Designing a minibinder for a bacterial deaminase-reductase domain

This site asks a binder to cover nonpolar side chains while also accommodating the charges and exposed backbone around them. The target is a bifunctional deaminase-reductase C-terminal domain-containing protein from an Actinomycetes bacterium. Nothing was measured here: every structure and outcome is a computed prediction.

Target sequence: MNPTLSPEPLPNEVKVIASLLIDPKGRVRDGVSSRPLSSAEDRQRFLALRALADCIVIGRRTSEAESYANTKVPVVVYSRRTQPITRWDLEIERLQREYGPRIVIEAGPDLLEQLLEEDLIDRLYLTKTSRESNDESSPRLDLRVLDREGAMDLIERIQGSEDLFEVYQRRSLSRR

Starting binder: MSEEEQRRNFREWLKRFLEANFGSSAAQYVEAVRSGASGAKPERERRRDERVAEVFAELLASPPQ

This is the structural model for those sequences.
Amino acid sequence: MNPTLSPEPLPNEVKVIASLLIDPKGRVRDGVSSRPLSSAEDRQRFLALRALADCIVIGRRTSEAESYANTKVPVVVYSRRTQPITRWDLEIERLQREYGPRIVIEAGPDLLEQLLEEDLIDRLYLTKTSRESNDESSPRLDLRVLDREGAMDLIERIQGSEDLFEVYQRRSLSRR
Amino acid sequence: MSEEEQRRNFREWLKRFLEANFGSSAAQYVEAVRSGASGAKPERERRRDERVAEVFAELLASPPQ
Repeated sequence: MNPTLSPEPLPNEVKVIASLLIDPKGRVRDGVSSRPLSSAEDRQRFLALRALADCIVIGRRTSEAESYANTKVPVVVYSRRTQPITRWDLEIERLQREYGPRIVIEAGPDLLEQLLEEDLIDRLYLTKTSRESNDESSPRLDLRVLDREGAMDLIERIQGSEDLFEVYQRRSLSRR
Repeated sequence: MSEEEQRRNFREWLKRFLEANFGSSAAQYVEAVRSGASGAKPERERRRDERVAEVFAELLASPPQ
């Protein structure tokens, strides 16, 4: 990896950003949260993405496992069981009207896969930790959603001390 | 590459990423926010500045040994 490479600023058209941490098998948590899997470097990346957000979207399980009390960014909680959203494109537009253009999705794999399938994620910031979850019941991100034809391009890969940090961008953003 | 070199490389990349997004060096951004030199801004914008300055300050600090 070239440590002197200057990263580009987020283009204006990159508005809906997802952030997710996975273990080697795609698992996203160990027990009630992702914290046992998250390194200090991953936490820094996580907080940096939140600093760019106008609004953060999380799932109910995450809201129950973690305190967002000190977050100065609006946080919106969704539960597929109690408040299903049938038109996520319209819900994202609503959030952007209310809070601002940049939405950061910190949801689990099920919602993320749905949003990727619907081409609603402009960039995914994916952390692949070397730590292994002991929670066999954890949801898993199916990495094949990133390989489907025409969906996402890997635009950045950075090796950290325990993690591989990848950035995927929706291919339709780069087409003219 | 050693673990410590990898940590320094990642921190530098992340710092540069944010600097590119905000058009300012990390140190200058933190100083401007903490001193109030940015002038009067709407409250939402001031809260964003504070969030960004906190992240920059953490990235500028040495990691624990």

The binder's first helix runs across the target's Pro7, Ile158, Phe165, Ala48 and Leu52, and its second reaches Ala51, Asp54 and Lys72. All mutations are in the binder. Each variant is compared with the parent sequence, the best design so far.

1. Binder Glu3, in the first helix, grazes target Ser161. Is E3R predicted to strengthen or weaken binding? To strengthen it greatly, so E3R enters the parent sequence. Arg3 lightly touches target Ser161 and Glu162, and binder Arg7 gains a salt bridge to target Glu41. A positive charge probably suits this acidic neighborhood better than a negative one.

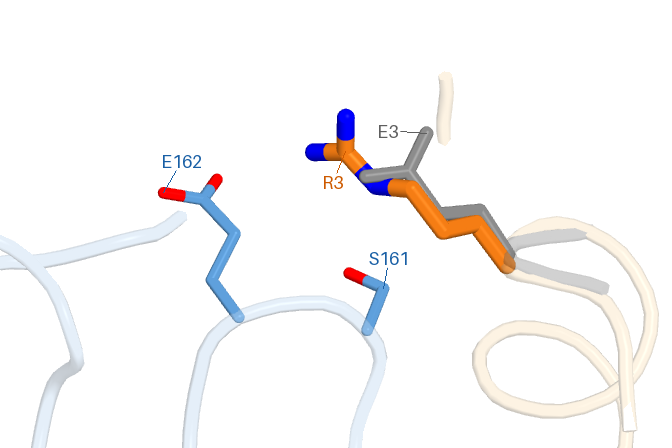
E3R beside target Ser161 and Glu162, with the old side chain gray, the new one orange and target residues blue. The close-ups each come from a single predicted structure, whose polar contacts are dashed; a bond that most other predictions lack is treated as absent in the text.

2. In the first helix, Asn9 brushes target Pro3 and Ser24 has no lasting contact. Should we expect N9Q with S24Q to boost binding? No, expect a steep decline. The variant has no reliably modelled placement. The old contacts do not explain this, and neither mutation can be blamed alone.

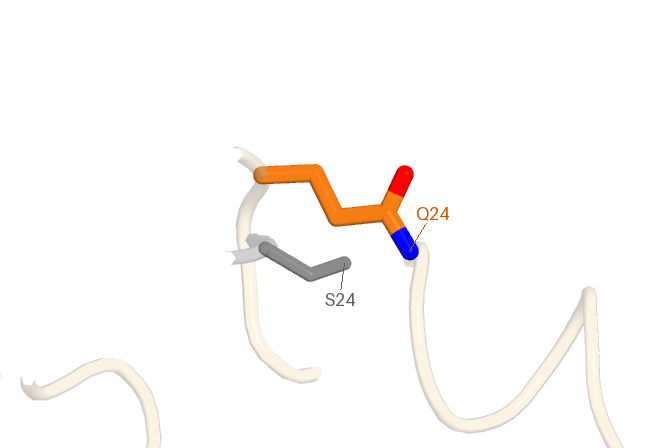
S24Q overlaid on the parent's pose, with no target residue near enough to draw.

3. Arg44, in the binder's second helix, hydrogen-bonds to the backbone of target Tyr99. Does R44V hurt or help predicted binding? It hurts badly, and no dependable complex emerges. Valine cannot make that bond and is less comfortable in a helix, either of which may matter.

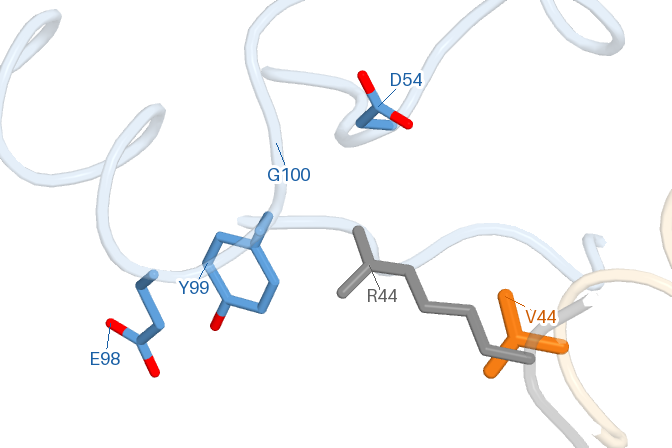
R44V near target Asp54, Glu98, Tyr99 and Gly100.

4. Binder Gln6 rests against target Gly160 and Ser161. What would you expect from Q6R? Much weaker binding, probably. Arg6 touches target Gln159 and Gly160 and hydrogen-bonds to the backbone of Gly160 and Ser161. Binder Arg44 gains a salt bridge to target Asp54, while binder Arg7 loses its bridge to target Glu41. These trades do not clearly explain the drop.

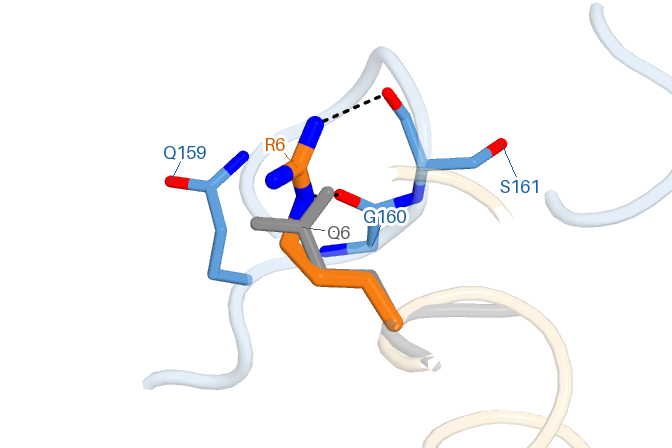
Q6R beside target Gln159, Gly160 and Ser161.

5. Binder Leu14 lies against Gln44, Arg45 and Ala48 of a target helix. Is the predicted effect of L14Y on affinity enhancing, neutral or detrimental? Strongly detrimental, leaving the binder's position uncertain. Tyrosine's rigid ring and hydroxyl may not fit where the two helices meet.

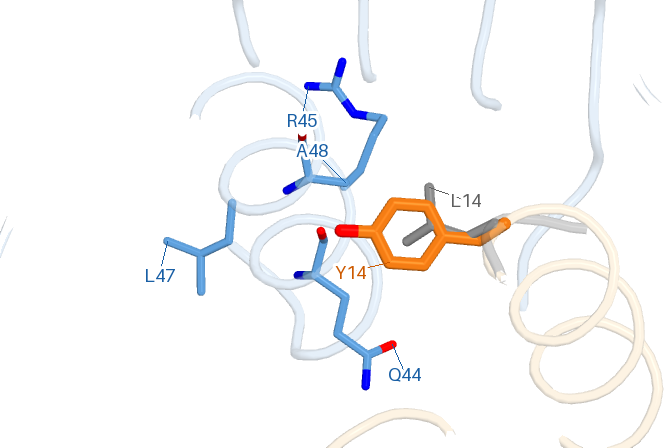
L14Y overlaid on the parent's pose, near target Gln44, Arg45, Leu47 and Ala48.

6. Binder Asn21 touches target Pro9 and Leu52 and hydrogen-bonds to the Leu10 backbone. How does N21Q compare with the parent sequence in predicted affinity? It outperforms the parent and is carried forward. Gln21 sits against target Leu10, and binder Phe17 gains contact with target Leu49, although the hydrogen bond and the bridge from binder Arg7 to target Glu41 disappear. Glutamine's extra reach or greater helix preference may help.

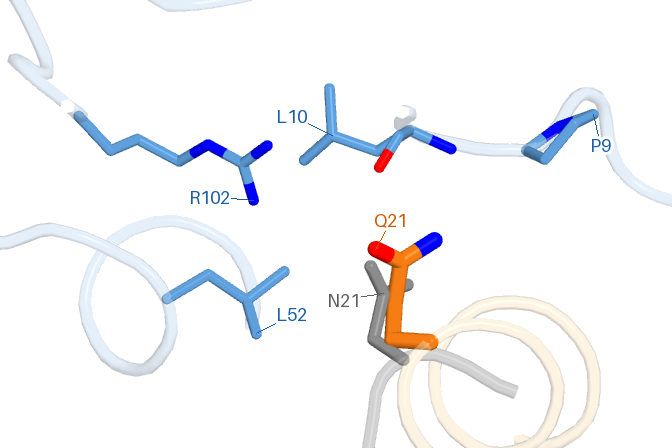
N21Q among target Pro9, Leu10, Leu52 and Arg102.

7. Glu58, in the binder's second helix, skims target Gln44. Is E58P predicted to strengthen or weaken binding? To weaken it sharply. Pro58 has no stable contact, and binder Leu14 and Leu18 lose some of theirs along the target helix. Proline lacks a backbone NH and probably distorts the binder's helix.

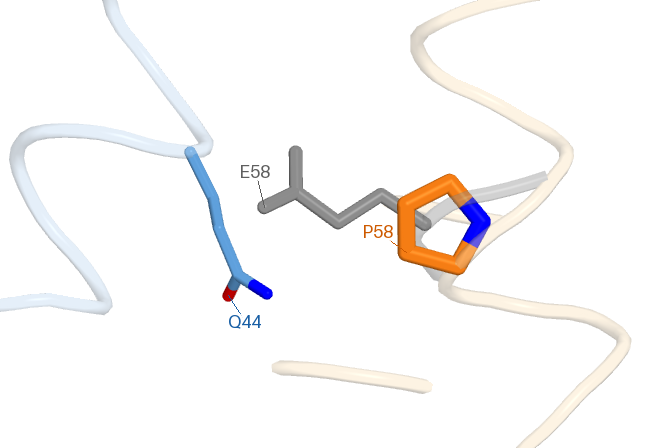
E58P near target Gln44.

8. Binder Leu18 covers target Ala48 and Leu52, while Gln65, at the binder's tail, has no regular partner. Should we expect L18I with Q65F to boost binding? No, a large decline is predicted, with no trustworthy placement. Isoleucine's branching near the backbone could spoil the fit, but the added phenylalanine could also be responsible.

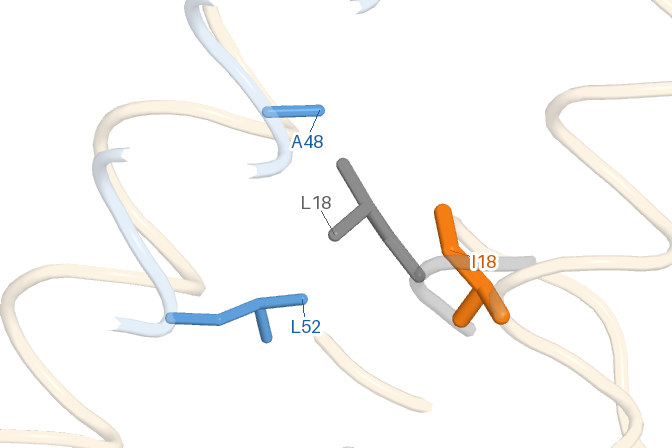
L18I near target Ala48 and Leu52.

9. Binder Glu58 still makes only glancing contact with target Gln44. Does E58N hurt or help predicted binding? Neither, so the parent sequence stays. Asn58 makes no persistent contact, suggesting that the charge and the light touch both contribute little.

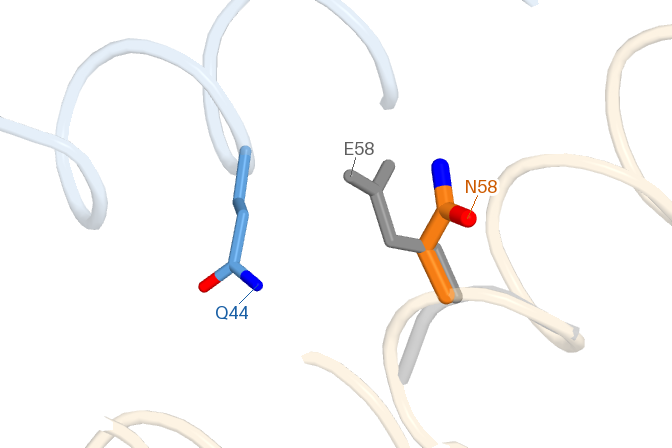
E58N near target Gln44.

10. Binder Arg51 hydrogen-bonds to the backbone of target Ala51 and Ala53 and leans on Ala51, Lys72 and Val73. What would you expect from R51L? Weaker binding, likely. Leu51 touches target Arg50, Ala51 and Lys72 but forms neither hydrogen bond. Nonpolar contact apparently cannot replace arginine's hold on the backbone.

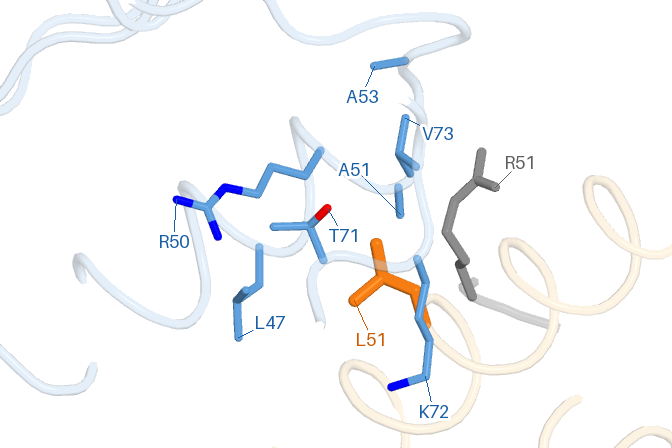
R51L among target Arg50, Ala51, Ala53, Lys72 and Val73.

11. R51K changes the same backbone-bonding arginine while keeping its charge. How would you classify the predicted effect on affinity? Strongly detrimental. Lys51 touches only target Lys72, losing both hydrogen bonds and the Ala51 contact that leucine retains. The position seems to need arginine's flat guanidinium group, with its several donors, more than charge alone.

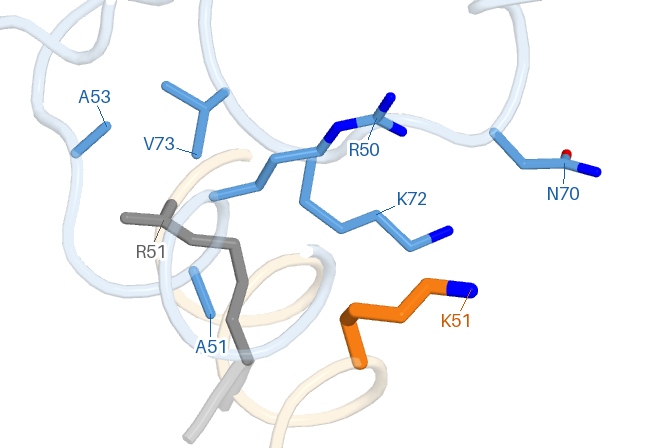
R51K among target Ala51, Ala53, Lys72 and Val73.

12. Binder Trp13 lies against target Pro7, Glu156 and Ile158 and hydrogen-bonds to Glu156. How does W13V compare with the parent sequence in predicted affinity? It falls far short, and the complex cannot be modelled with confidence. Valine offers neither the broad ring nor its NH donor, which probably leaves this patch poorly covered.

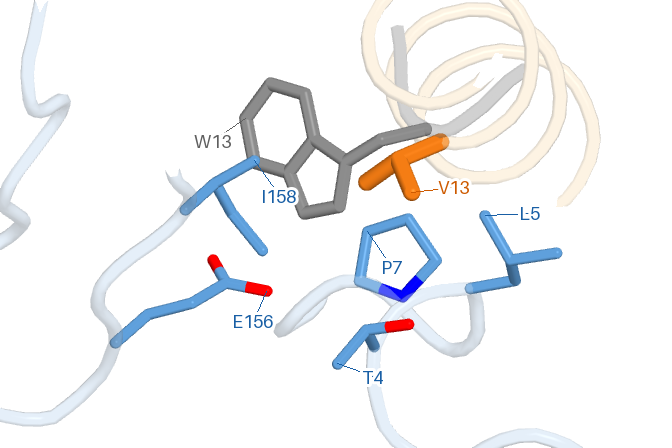
W13V overlaid on the parent's pose, near target Pro7, Glu156 and Ile158.

13. Leu59, in the binder's second helix, only brushes target Gln44. Is L59K predicted to strengthen or weaken binding? To weaken it greatly, with no convincing placement. So faint a contact hardly explains this. Lysine may be repelled by nearby target Arg43, or leucine may support the binder's own fold.

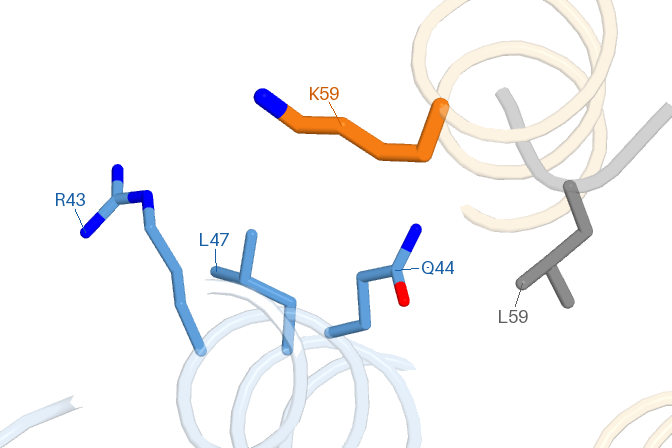
L59K overlaid on the parent's pose, near target Arg43, Gln44 and Leu47.

14. Binder Phe22 meets target Leu52, and binder Arg48 grazes target Ala51. Should we expect F22Y with R48L to boost binding? No, expect a severe decline, with the binder's position unresolved. A hydroxyl may be unwelcome beside target Leu52, or the arginine may matter more than it appears. This variant cannot separate the two.

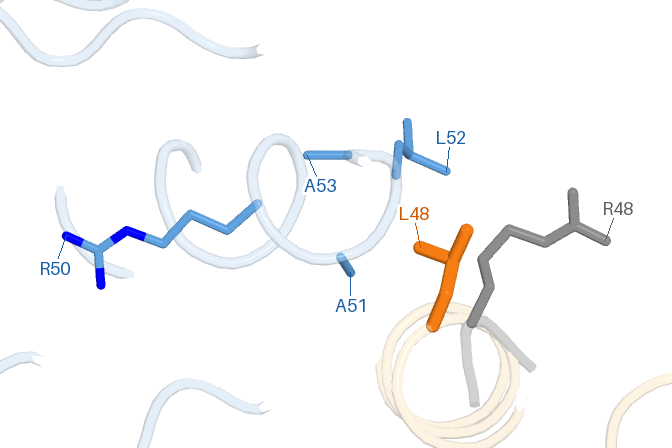
R48L overlaid on the parent's pose, near target Arg50, Ala51, Leu52 and Ala53.

15. Binder Glu54 forms a salt bridge with target Lys72. Does E54Q hurt or help predicted binding? Neither, and the parent sequence is kept. Gln54 loses the bridge and finds no lasting partner. The pair may add little because water competes well for surface charges.

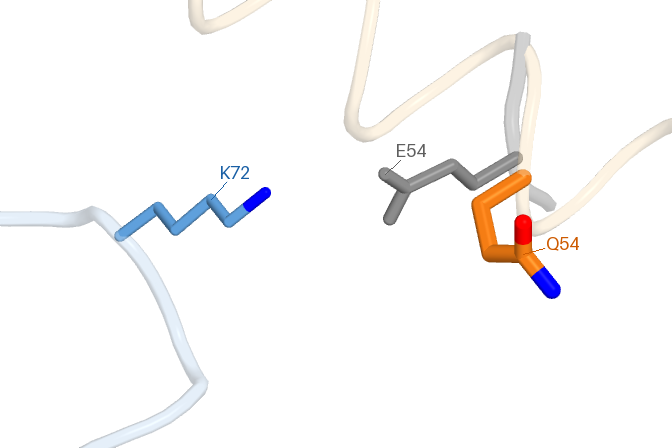
E54Q near target Lys72.

16. Binder Phe10 nestles against target Glu41, Arg45 and Phe165. What would you expect from F10M? Much weaker binding, likely. Met10 touches the same residues, so lost partners are not the explanation. A rigid aromatic ring probably fits beside target Phe165 and Arg45 better than a flexible chain.

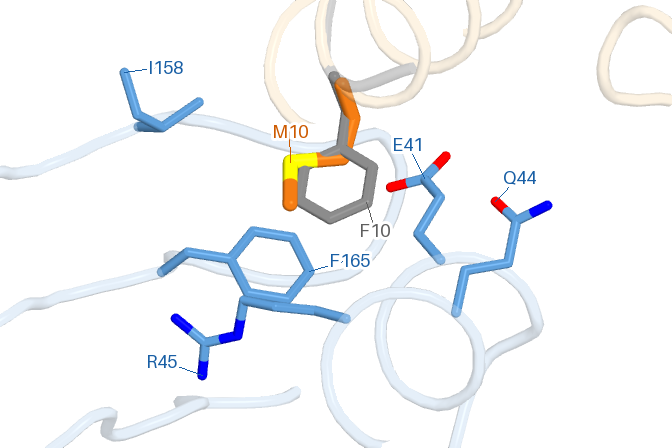
F10M among target Glu41, Gln44, Arg45, Ile158 and Phe165.

17. In the binder's second helix, Asp49 has no steady partner and Glu58 skims target Gln44. Is D49F with E58D predicted to be enhancing, neutral or detrimental? Enhancing, and both mutations are kept. Neither new residue holds a target contact. Binder Gln21 gains target Pro9, Leu52 and a hydrogen bond to the Glu8 backbone, while binder Phe10 and Leu14 lose some contacts. The benefit may be indirect, and neither mutation can be credited alone.

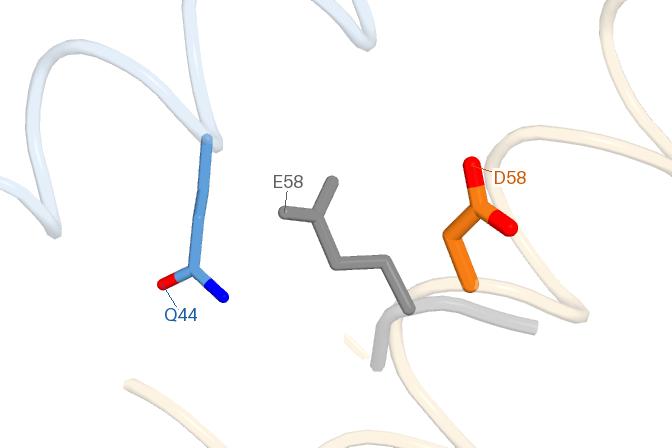
E58D near target Gln44.

The best design carries E3R, N21Q, D49F and E58D. It has a confidently modelled interface and is predicted to bind far better than the starting binder.

Final binder: MSREEQRRNFREWLKRFLEAQFGSSAAQYVEAVRSGASGAKPERERRRFERVAEVFADLLASPPQ

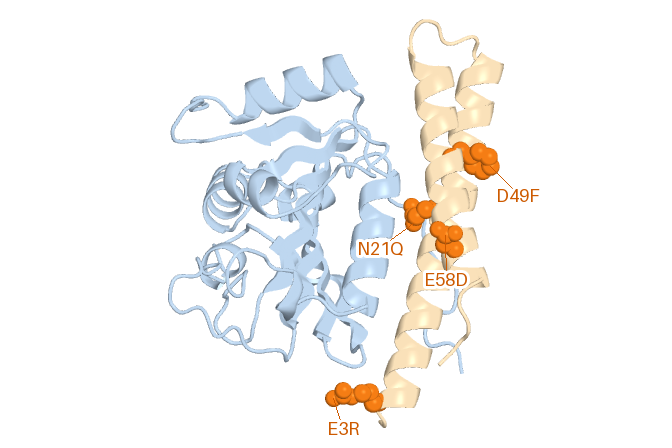
The final complex, with the target pale blue, the binder pale orange and side chains that differ from the start as orange spheres.

Along the first helix, the predictions favor aromatic Phe10 against target Phe165, Trp13 against target Ile158 and Glu156, and compact Leu14 against target Gln44. Binder Phe17 and Leu18 cover target Leu52 and Ala48, though neither is tested alone. Toward the ends of this helix, they favor arginine at binder position 3, near target Glu162, and glutamine at 21, beside the target's Glu8 to Leu10 loop.

In the second helix, they favor keeping Leu59 and two arginines: Arg51, bonded to the backbone of target Ala51 and Ala53, and Arg44, finally paired with target Asp54. The negative charges at binder positions 54 and 58 each appear dispensable. The predictions argue against proline in this helix, lysine at 51 or 59, arginine at 6, tyrosine at 14, and giving up the aromatic rings at 10 and 13.